The target was a transglycosylase from Paracoccaceae.

Target sequence: MKTWFALAALAVLTACGGGGDDHVQVERLYPGETVEMRLLIEDAADELDIPEALLHRVIQRESDYRANARNGPYYGLMQILPQTARTMGFRGEPRELLDPRVNLRYAGRYLRGAWLVADGDMDDAVMHYARGYYYTARDRCMLVETGLAQREVNRRCR

Starting binder sequence: MEEKRREAEKLWEEARSLLPNISEPELRQAAKLLLEKAKKAIETGSEKDYEKLKRRLEKAKEVYRASGSNSKAFEEILALVEELIEVLGG

Predicted starting complex, target first:
Amino acid sequence: MKTWFALAALAVLTACGGGGDDHVQVERLYPGETVEMRLLIEDAADELDIPEALLHRVIQRESDYRANARNGPYYGLMQILPQTARTMGFRGEPRELLDPRVNLRYAGRYLRGAWLVADGDMDDAVMHYARGYYYTARDRCMLVETGLAQREVNRRCR
Amino acid sequence: MEEKRREAEKLWEEARSLLPNISEPELRQAAKLLLEKAKKAIETGSEKDYEKLKRRLEKAKEVYRASGSNSKAFEEILALVEELIEVLGG
């Protein structure tokens, strides 16, 4: 029963277009998602080199695709703290994080760090994004790789 | 190589000039992303960015097919980017 959000998802094979051997199709949108949003998410996943499904899971959990979402100090599509975004290189005003392109760029970088720490485990990546991963990254000599610091703090990593 | 880059830049500028003529939001977004990848491929000349451009073109065609729209501007952008890809990659 609880099984599967089943991502079976991927089993979502739909009408292959009637076109030729080129079986390219637009996948089904999730509730709340627009075609424009899907295009941004796909581009972000490609630029960040992370699974698109990972972005979807985080976005669904954080805002359900509402780019203008605000919950306490958290902003936008991926509910990022402005300070976290600044660590990932953001230099604008916090309200700019309500722009889904800006949010995907900087919160996406943070999610990529979680993905790297998770070493290919989707559930762990979602958890690390939600809870923070500084100490895990520090202990694994990954502060530079994840963008959390300019150099490693543990001497063994240097 | 500089000649190819200059030709690609001309094609890119022509395609960009057509963006205002696309009324459908999803098509305009697809065209914007396509042109961003084309510009990147021109700027870097890298195989990685060239391959990303080709994948983005395929996605843009998919969006167009799914839209059911008749956007001449979008079709012209697709054709210009196809020519741009030929210029860059041969």
């Amino acid at each position: 029963m609880k099984t599967w959000f089943a991502l079976a998802a991927l089993a979502v094979l739909t009408a292959c277009g009637g076109g030729g051997d080129d079986h390219v199709q637009v996948e089904r949108l999730y509730p709340g998602e627009t075609v424009e949003m899907r295009l941004l998410i796909e581009d972000a996943a490609d630029e960040l080199d992370i699974p698109e499904a990972l972005l979807h899971r985080v976005i669904q959990r954080e805002s359900d695709y509402r780019a203008n979402a605000r919950n306490g100090p958290y902003y936008g599509l991926m509910q990022i703290l402005p300070q976290t975004a600044r660590t990932m290189g953001f230099r604008g005003e916090p309200r700019e994080l309500l722009d889904p392109r800006v949010n995907l760029r900087y919160a996406g970088r943070y999610l990529r760090g979680a993905w790297l720490v998770a070493d290919g485990d989707m559930d762990d990546a979602v958890m690390h994004y939600a809870r923070g991963y500084y100490y895990t990254a520090r202990d694994r000599c990954m502060l530079v790789e994840t963008g959390l610091a300019q150099r490693e703090v543990n001497r063994r990593c240097r | 190589m500089e000649e190819k880059r200059r030709e690609a830049e001309k094609l890119w500028e022509e395609a960009r000039s057509l963006l205002p003529n696309i009324s459908e939001p999803e098509l305009r977004q697809a065209a914007k992303l396509l042109l961003e990848k084309a510009k990147k491929a021109i700027e870097t000349g890298s195989e990685k960015d060239y391959e990303k451009l080709k994948r983005r073109l395929e996605k843009a065609k998919e969006v167009y097919r799914a839209s059911g729209s008749n956007s001449k501007a979008f079709e012209e952008i697709l054709a210009l980017v196809e020519e741009l890809i030929e210029v860059l990659g041969g």

All structures and outcomes described here were computed predictions, and none was measured in an assay.

## Step 1: R55L+K59R+E62T

In the binder's third helix, R55 formed a salt bridge with target D46, K59 paired with target E42 and lay against L39, and E62 touched target V24 and V26. Predicted binding was greatly reduced by the three swaps. The variant could not be placed reliably; losing the D46 pairing may have contributed, but no swap was tested alone.

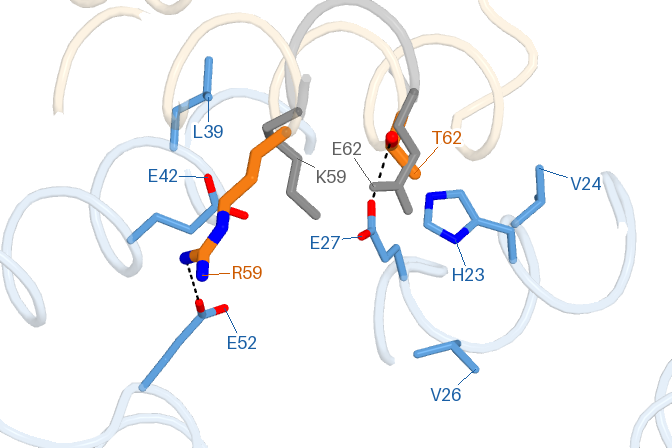
K59R and E62T near target V24, V26, L39 and E42, with old side chains gray, new ones orange and target residues blue. Throughout, dashed lines are the polar contacts of just the one model drawn; some don't hold up in repeat predictions, and the text doesn't count them.

## Step 2: E26N

Binder E26, in the second helix, rested on target V35, close to the like charge of target E36. With asparagine there, computed binding went down. The pose was too uncertain to show why removing an apparent repulsion did not help.

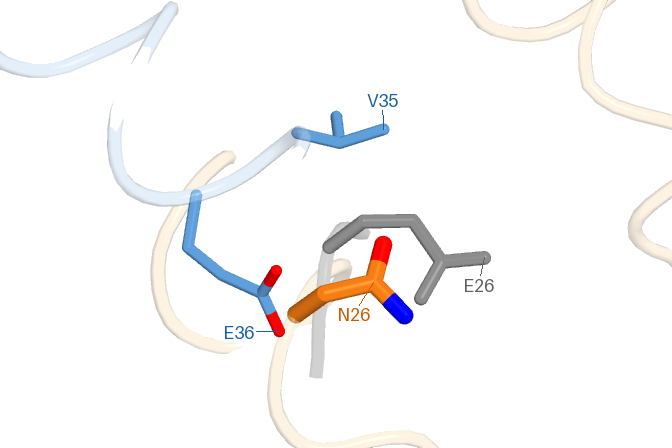
E26N superposed on the earlier pose, beside target V35 and E36.

## Step 3: E13I+P25T+K52E

Binder E13, in the first helix, had no stable target contact, whereas P25 touched target E36 and K52 paired with target E47. This combination ranked far lower and gave no dependable pose. Reversing the charge facing E47 was a plausible, though unisolated, cause.

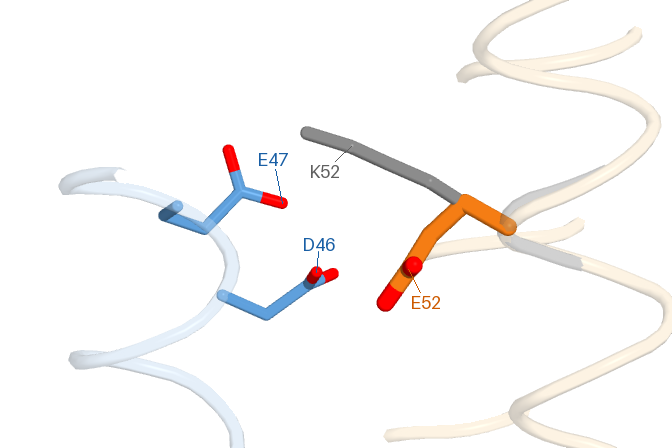
K52E superposed on the earlier pose, near target D46 and E47.

## Step 4: R56F

R56, in the binder's third helix, lay against target D43 and formed a salt bridge with it. Predicted binding was essentially unchanged, and the starting design remained the running best. In a shifted pose, the phenylalanine covered target L39 and D43, so added hydrophobic contact may have offset the lost charge pair.

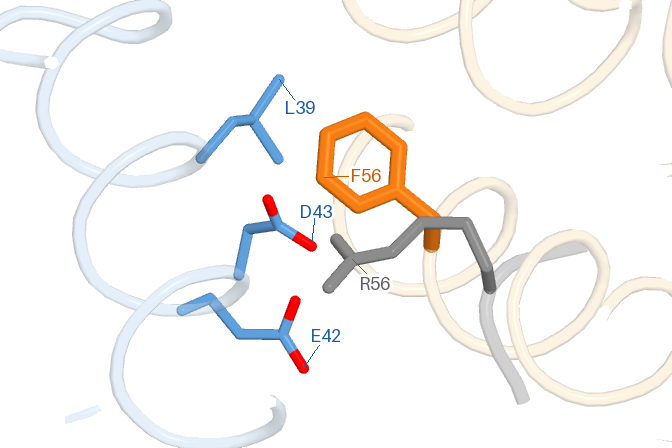
R56F with target L39, E42 and D43.

## Step 5: P25A+E26N+R56F

These swaps replaced binder P25, which touched target E36; E26, which touched target V35; and R56, the partner of target D43. Computed binding went up sharply, making this the running best.

The binder shifted, and A25 kept no regular target contact. N26 met target T34 and hydrogen-bonded to the backbone of V35, while F56 covered target L39 and D43. Binder L27 and L33 also gained contacts with target V35 and L40, respectively. Neither E26N nor R56F had helped alone, so the gain probably came from P25A or from the swaps acting together.

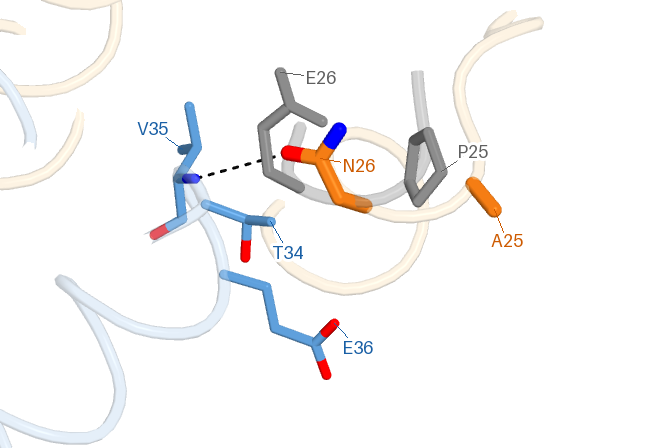
E26N and P25A near target T34, V35 and E36, with the old binder superposed on the new pose.

## Step 6: F56R+V63F+R65E

In the binder's third helix, F56 covered target L39 and D43, V63 touched target V35 and R38, and R65 had no lasting contact. The variant ranked far below the running best. R56 regained its salt bridge with target D43, F63 met target V35 and L39, and E65 reached target W4 and A8. However, the pose moved and binder N26 lost its hydrogen bond, perhaps because the larger ring at 63 changed how the helices sat.

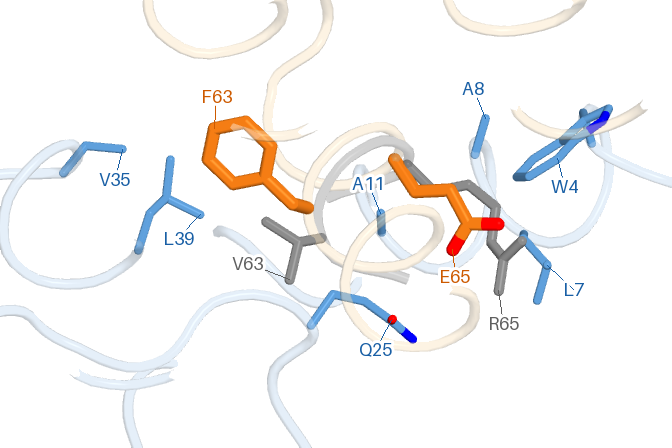
V63F and R65E near target W4, A8, V35 and L39, with the old binder superposed on the new pose.

## Step 7: Q29N

Q29, in the binder's second helix, leaned on target E36. Shortening it to asparagine improved predicted binding, and the swap was carried forward. N29 kept the contact and added a hydrogen bond to E36, although binder K59 lost a salt bridge with target E52. The shorter side chain probably positioned its amide better for the E36 carboxylate.

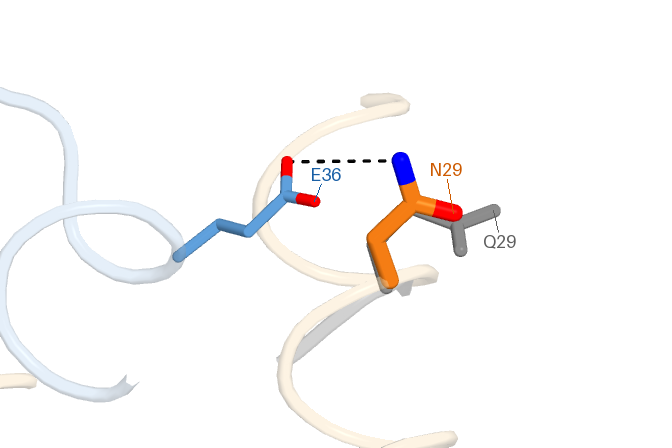
Q29N beside target E36.

## Step 8: L27M

Binder L27, in the second helix, touched target V35. Methionine left computed binding about level and was not retained. It made the same contact, suggesting that either hydrophobic side chain suited this spot.

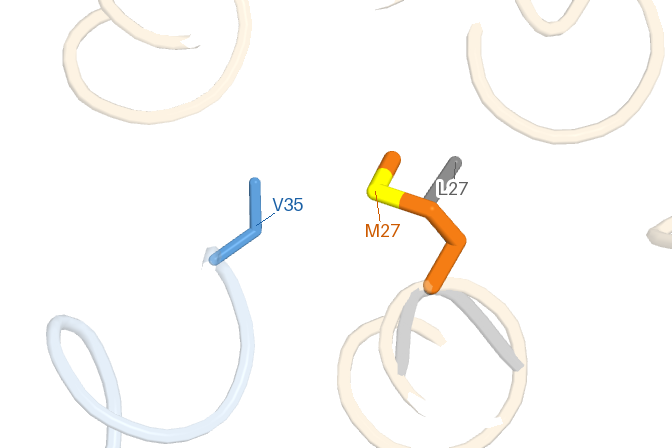
L27M beside target V35.

## Step 9: L33Y+K37N+S67T

Binder L33 lay against target L40 and R101, K37 paired with target D43, and S67 only grazed target L29 and V35. Together, the swaps were expected to hurt binding greatly. Y33 added contact with target L39 and a hydrogen bond to D43, N37 fell out of regular contact, and T67 remained peripheral. Losing both the K37 salt bridge and binder N26's hydrogen bond may have outweighed the additions.

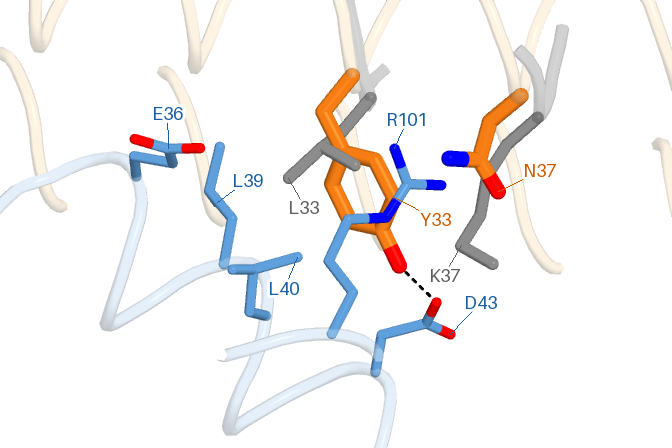
L33Y and K37N near target L39, L40, D43 and R101.

## Step 10: N26E+F56K+A66E

Binder N26 touched target T34 and hydrogen-bonded to the V35 backbone, F56 covered target L39 and D43, and A66 brushed target V26 and E27. Computed binding went down steeply.

In the altered pose, K56 formed salt bridges with target E42 and D43 and a hydrogen bond to the L39 backbone. However, E26 lacked the bond to V35, E66 hardly reached target E27, and binder K52 lost target E47. Adding acidic residues against an acidic surface may have cost more than the lysine gained.

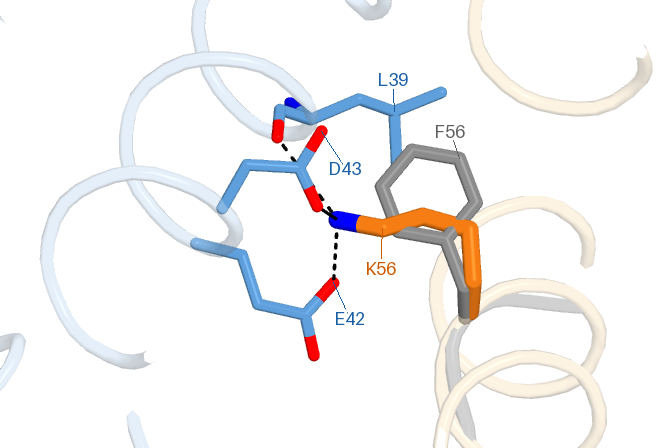
F56K near target L39, E42 and D43, with the old binder superposed on the new pose.

## Step 11: A30P

A30, within the binder's second helix, touched target E36. The proline variant ranked lower. P30 also reached target L39, but binder L33 lost its contact with target L40. Proline lacks the backbone NH that helical hydrogen bonding requires and may have distorted the helix.

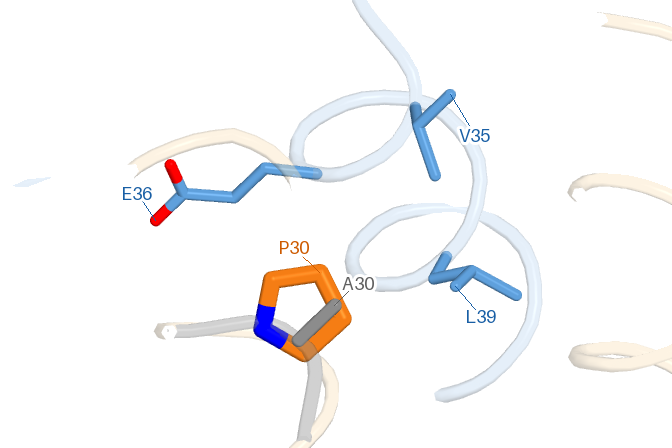
A30P near target V35, E36 and L39, with the old binder superposed on the new pose.

## Step 12: A60Y

A60, in the binder's third helix, sat against target L39. Tyrosine reduced predicted binding greatly. It still touched L39, so the contacts did not explain the drop, although the ring may have been too large for the space.

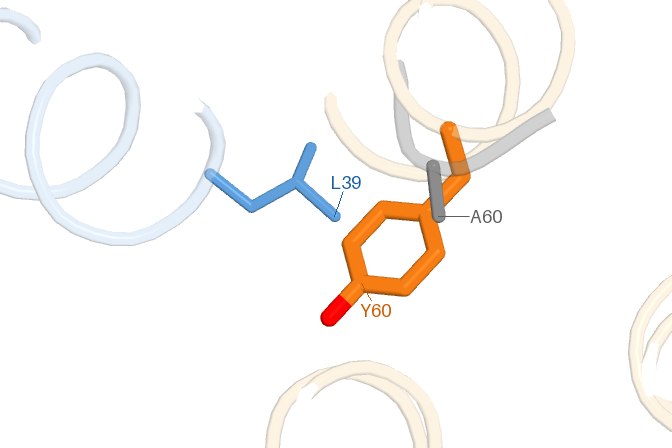
A60Y beside target L39.

## Step 13: A60Q

The same binder alanine, facing target L39, was next replaced with glutamine. This design ranked far lower, and its position on the target was uncertain. The results for both an aromatic and a flexible polar residue suggested that position 60 had little room beyond a methyl group.

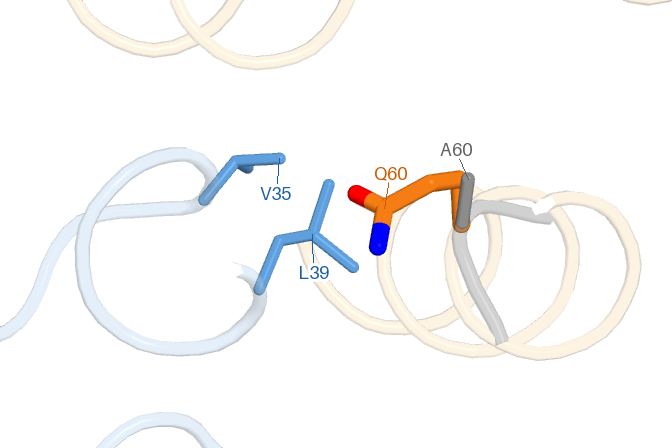
A60Q superposed on the earlier pose, near target V35 and L39.

## Step 14: K37Y

K37, in the binder's second helix, formed a salt bridge with target D43. Computed binding went down with tyrosine. Y37 hydrogen-bonded to D43, and binder K52 gained a salt bridge with it, but a neutral hydroxyl was probably a poorer match for this acidic patch than lysine's charge.

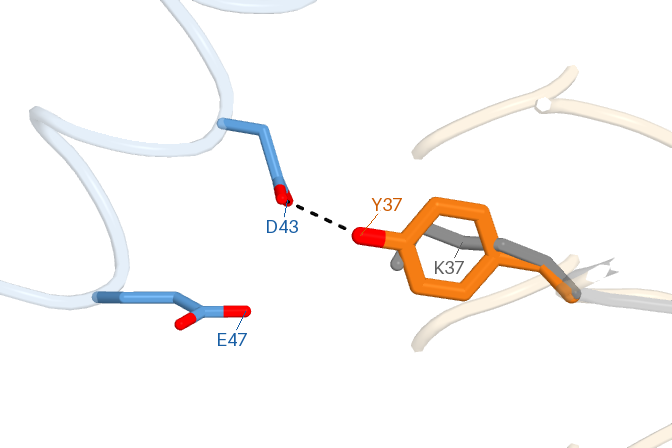
K37Y near target D43 and E47, with the old binder superposed on the new pose.

## Step 15: N26L

Binder N26 contacted target T34 and the backbone of V35. Leucine was expected to hurt binding severely. L26 lay against target V35 and E36 in a shifted pose, and binder L27, A60 and V63 each lost a contact. Its side chain could not form the hydrogen bond that probably anchored the running best's pose.

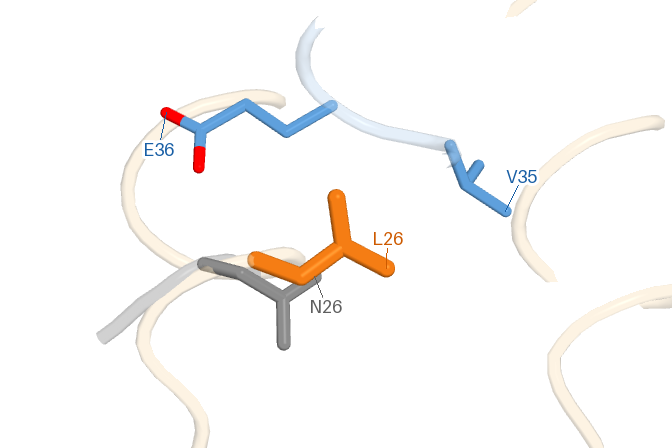
N26L near target V35 and E36, with the old binder superposed on the new pose.

## Step 16: K59I

K59, in the binder's third helix, touched target L39 and E42 and formed a salt bridge with the latter. With isoleucine, predicted binding held roughly steady, and the running best stood. I59 still touched both residues, suggesting that packing mattered more here than charge.

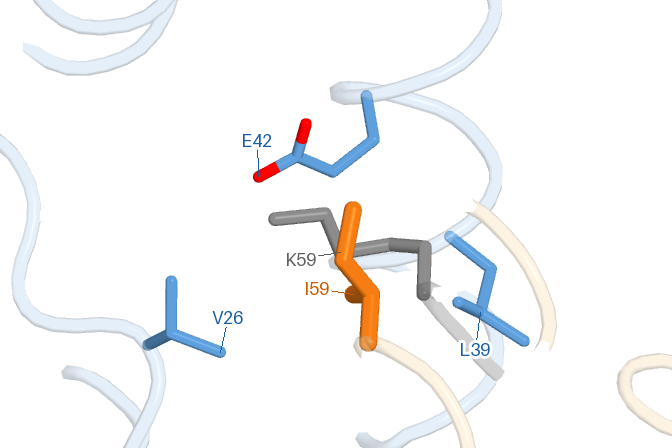
K59I near target V26, L39 and E42.

## What the predictions favored

The best design overall came from step 7. It carried P25A+E26N+Q29N+R56F, ranked far higher than the start and had a confidently predicted interface.

Final binder sequence: MEEKRREAEKLWEEARSLLPNISEANLRNAAKLLLEKAKKAIETGSEKDYEKLKRFLEKAKEVYRASGSNSKAFEEILALVEELIEVLGG

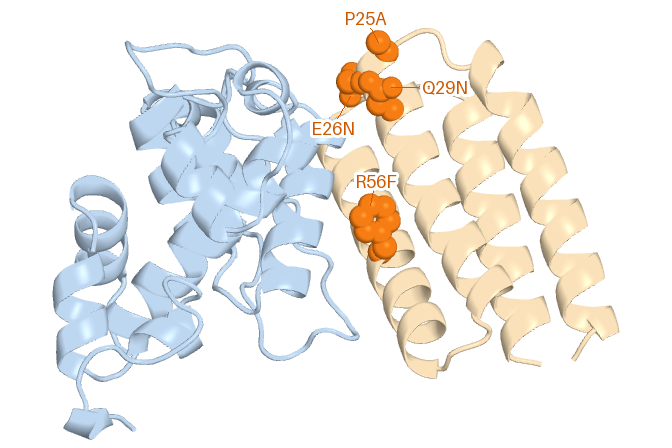
The final complex, with the target pale blue, the binder pale orange and side chains that differ from the start as orange spheres.

The predictions favored a binder whose second and third helices covered target V35, L39 and L40 with hydrophobic side chains. Binder L27, L33, F56, A60 and V63 filled this role, with methionine tolerated at 27. Short amides suited one edge: N29 bonded to target E36, and N26 to the target V35 backbone, although N26 was favored only in a design that also carried A25 and F56.

Along the target's acidic stretch, binder K37, K52 and R55 paired with D43, E47 and D46, respectively, while binder E36 paired with target R101. Of these, only K37 was tested alone, and it was preferred to tyrosine. Binder position 59 accepted lysine or isoleucine.

The predictions argued against larger residues at binder position 60, proline at 30 and leucine at 26. Less directly, they disfavored new acidic residues facing the target's own, and extra contacts gained at the expense of the N26 hydrogen bond.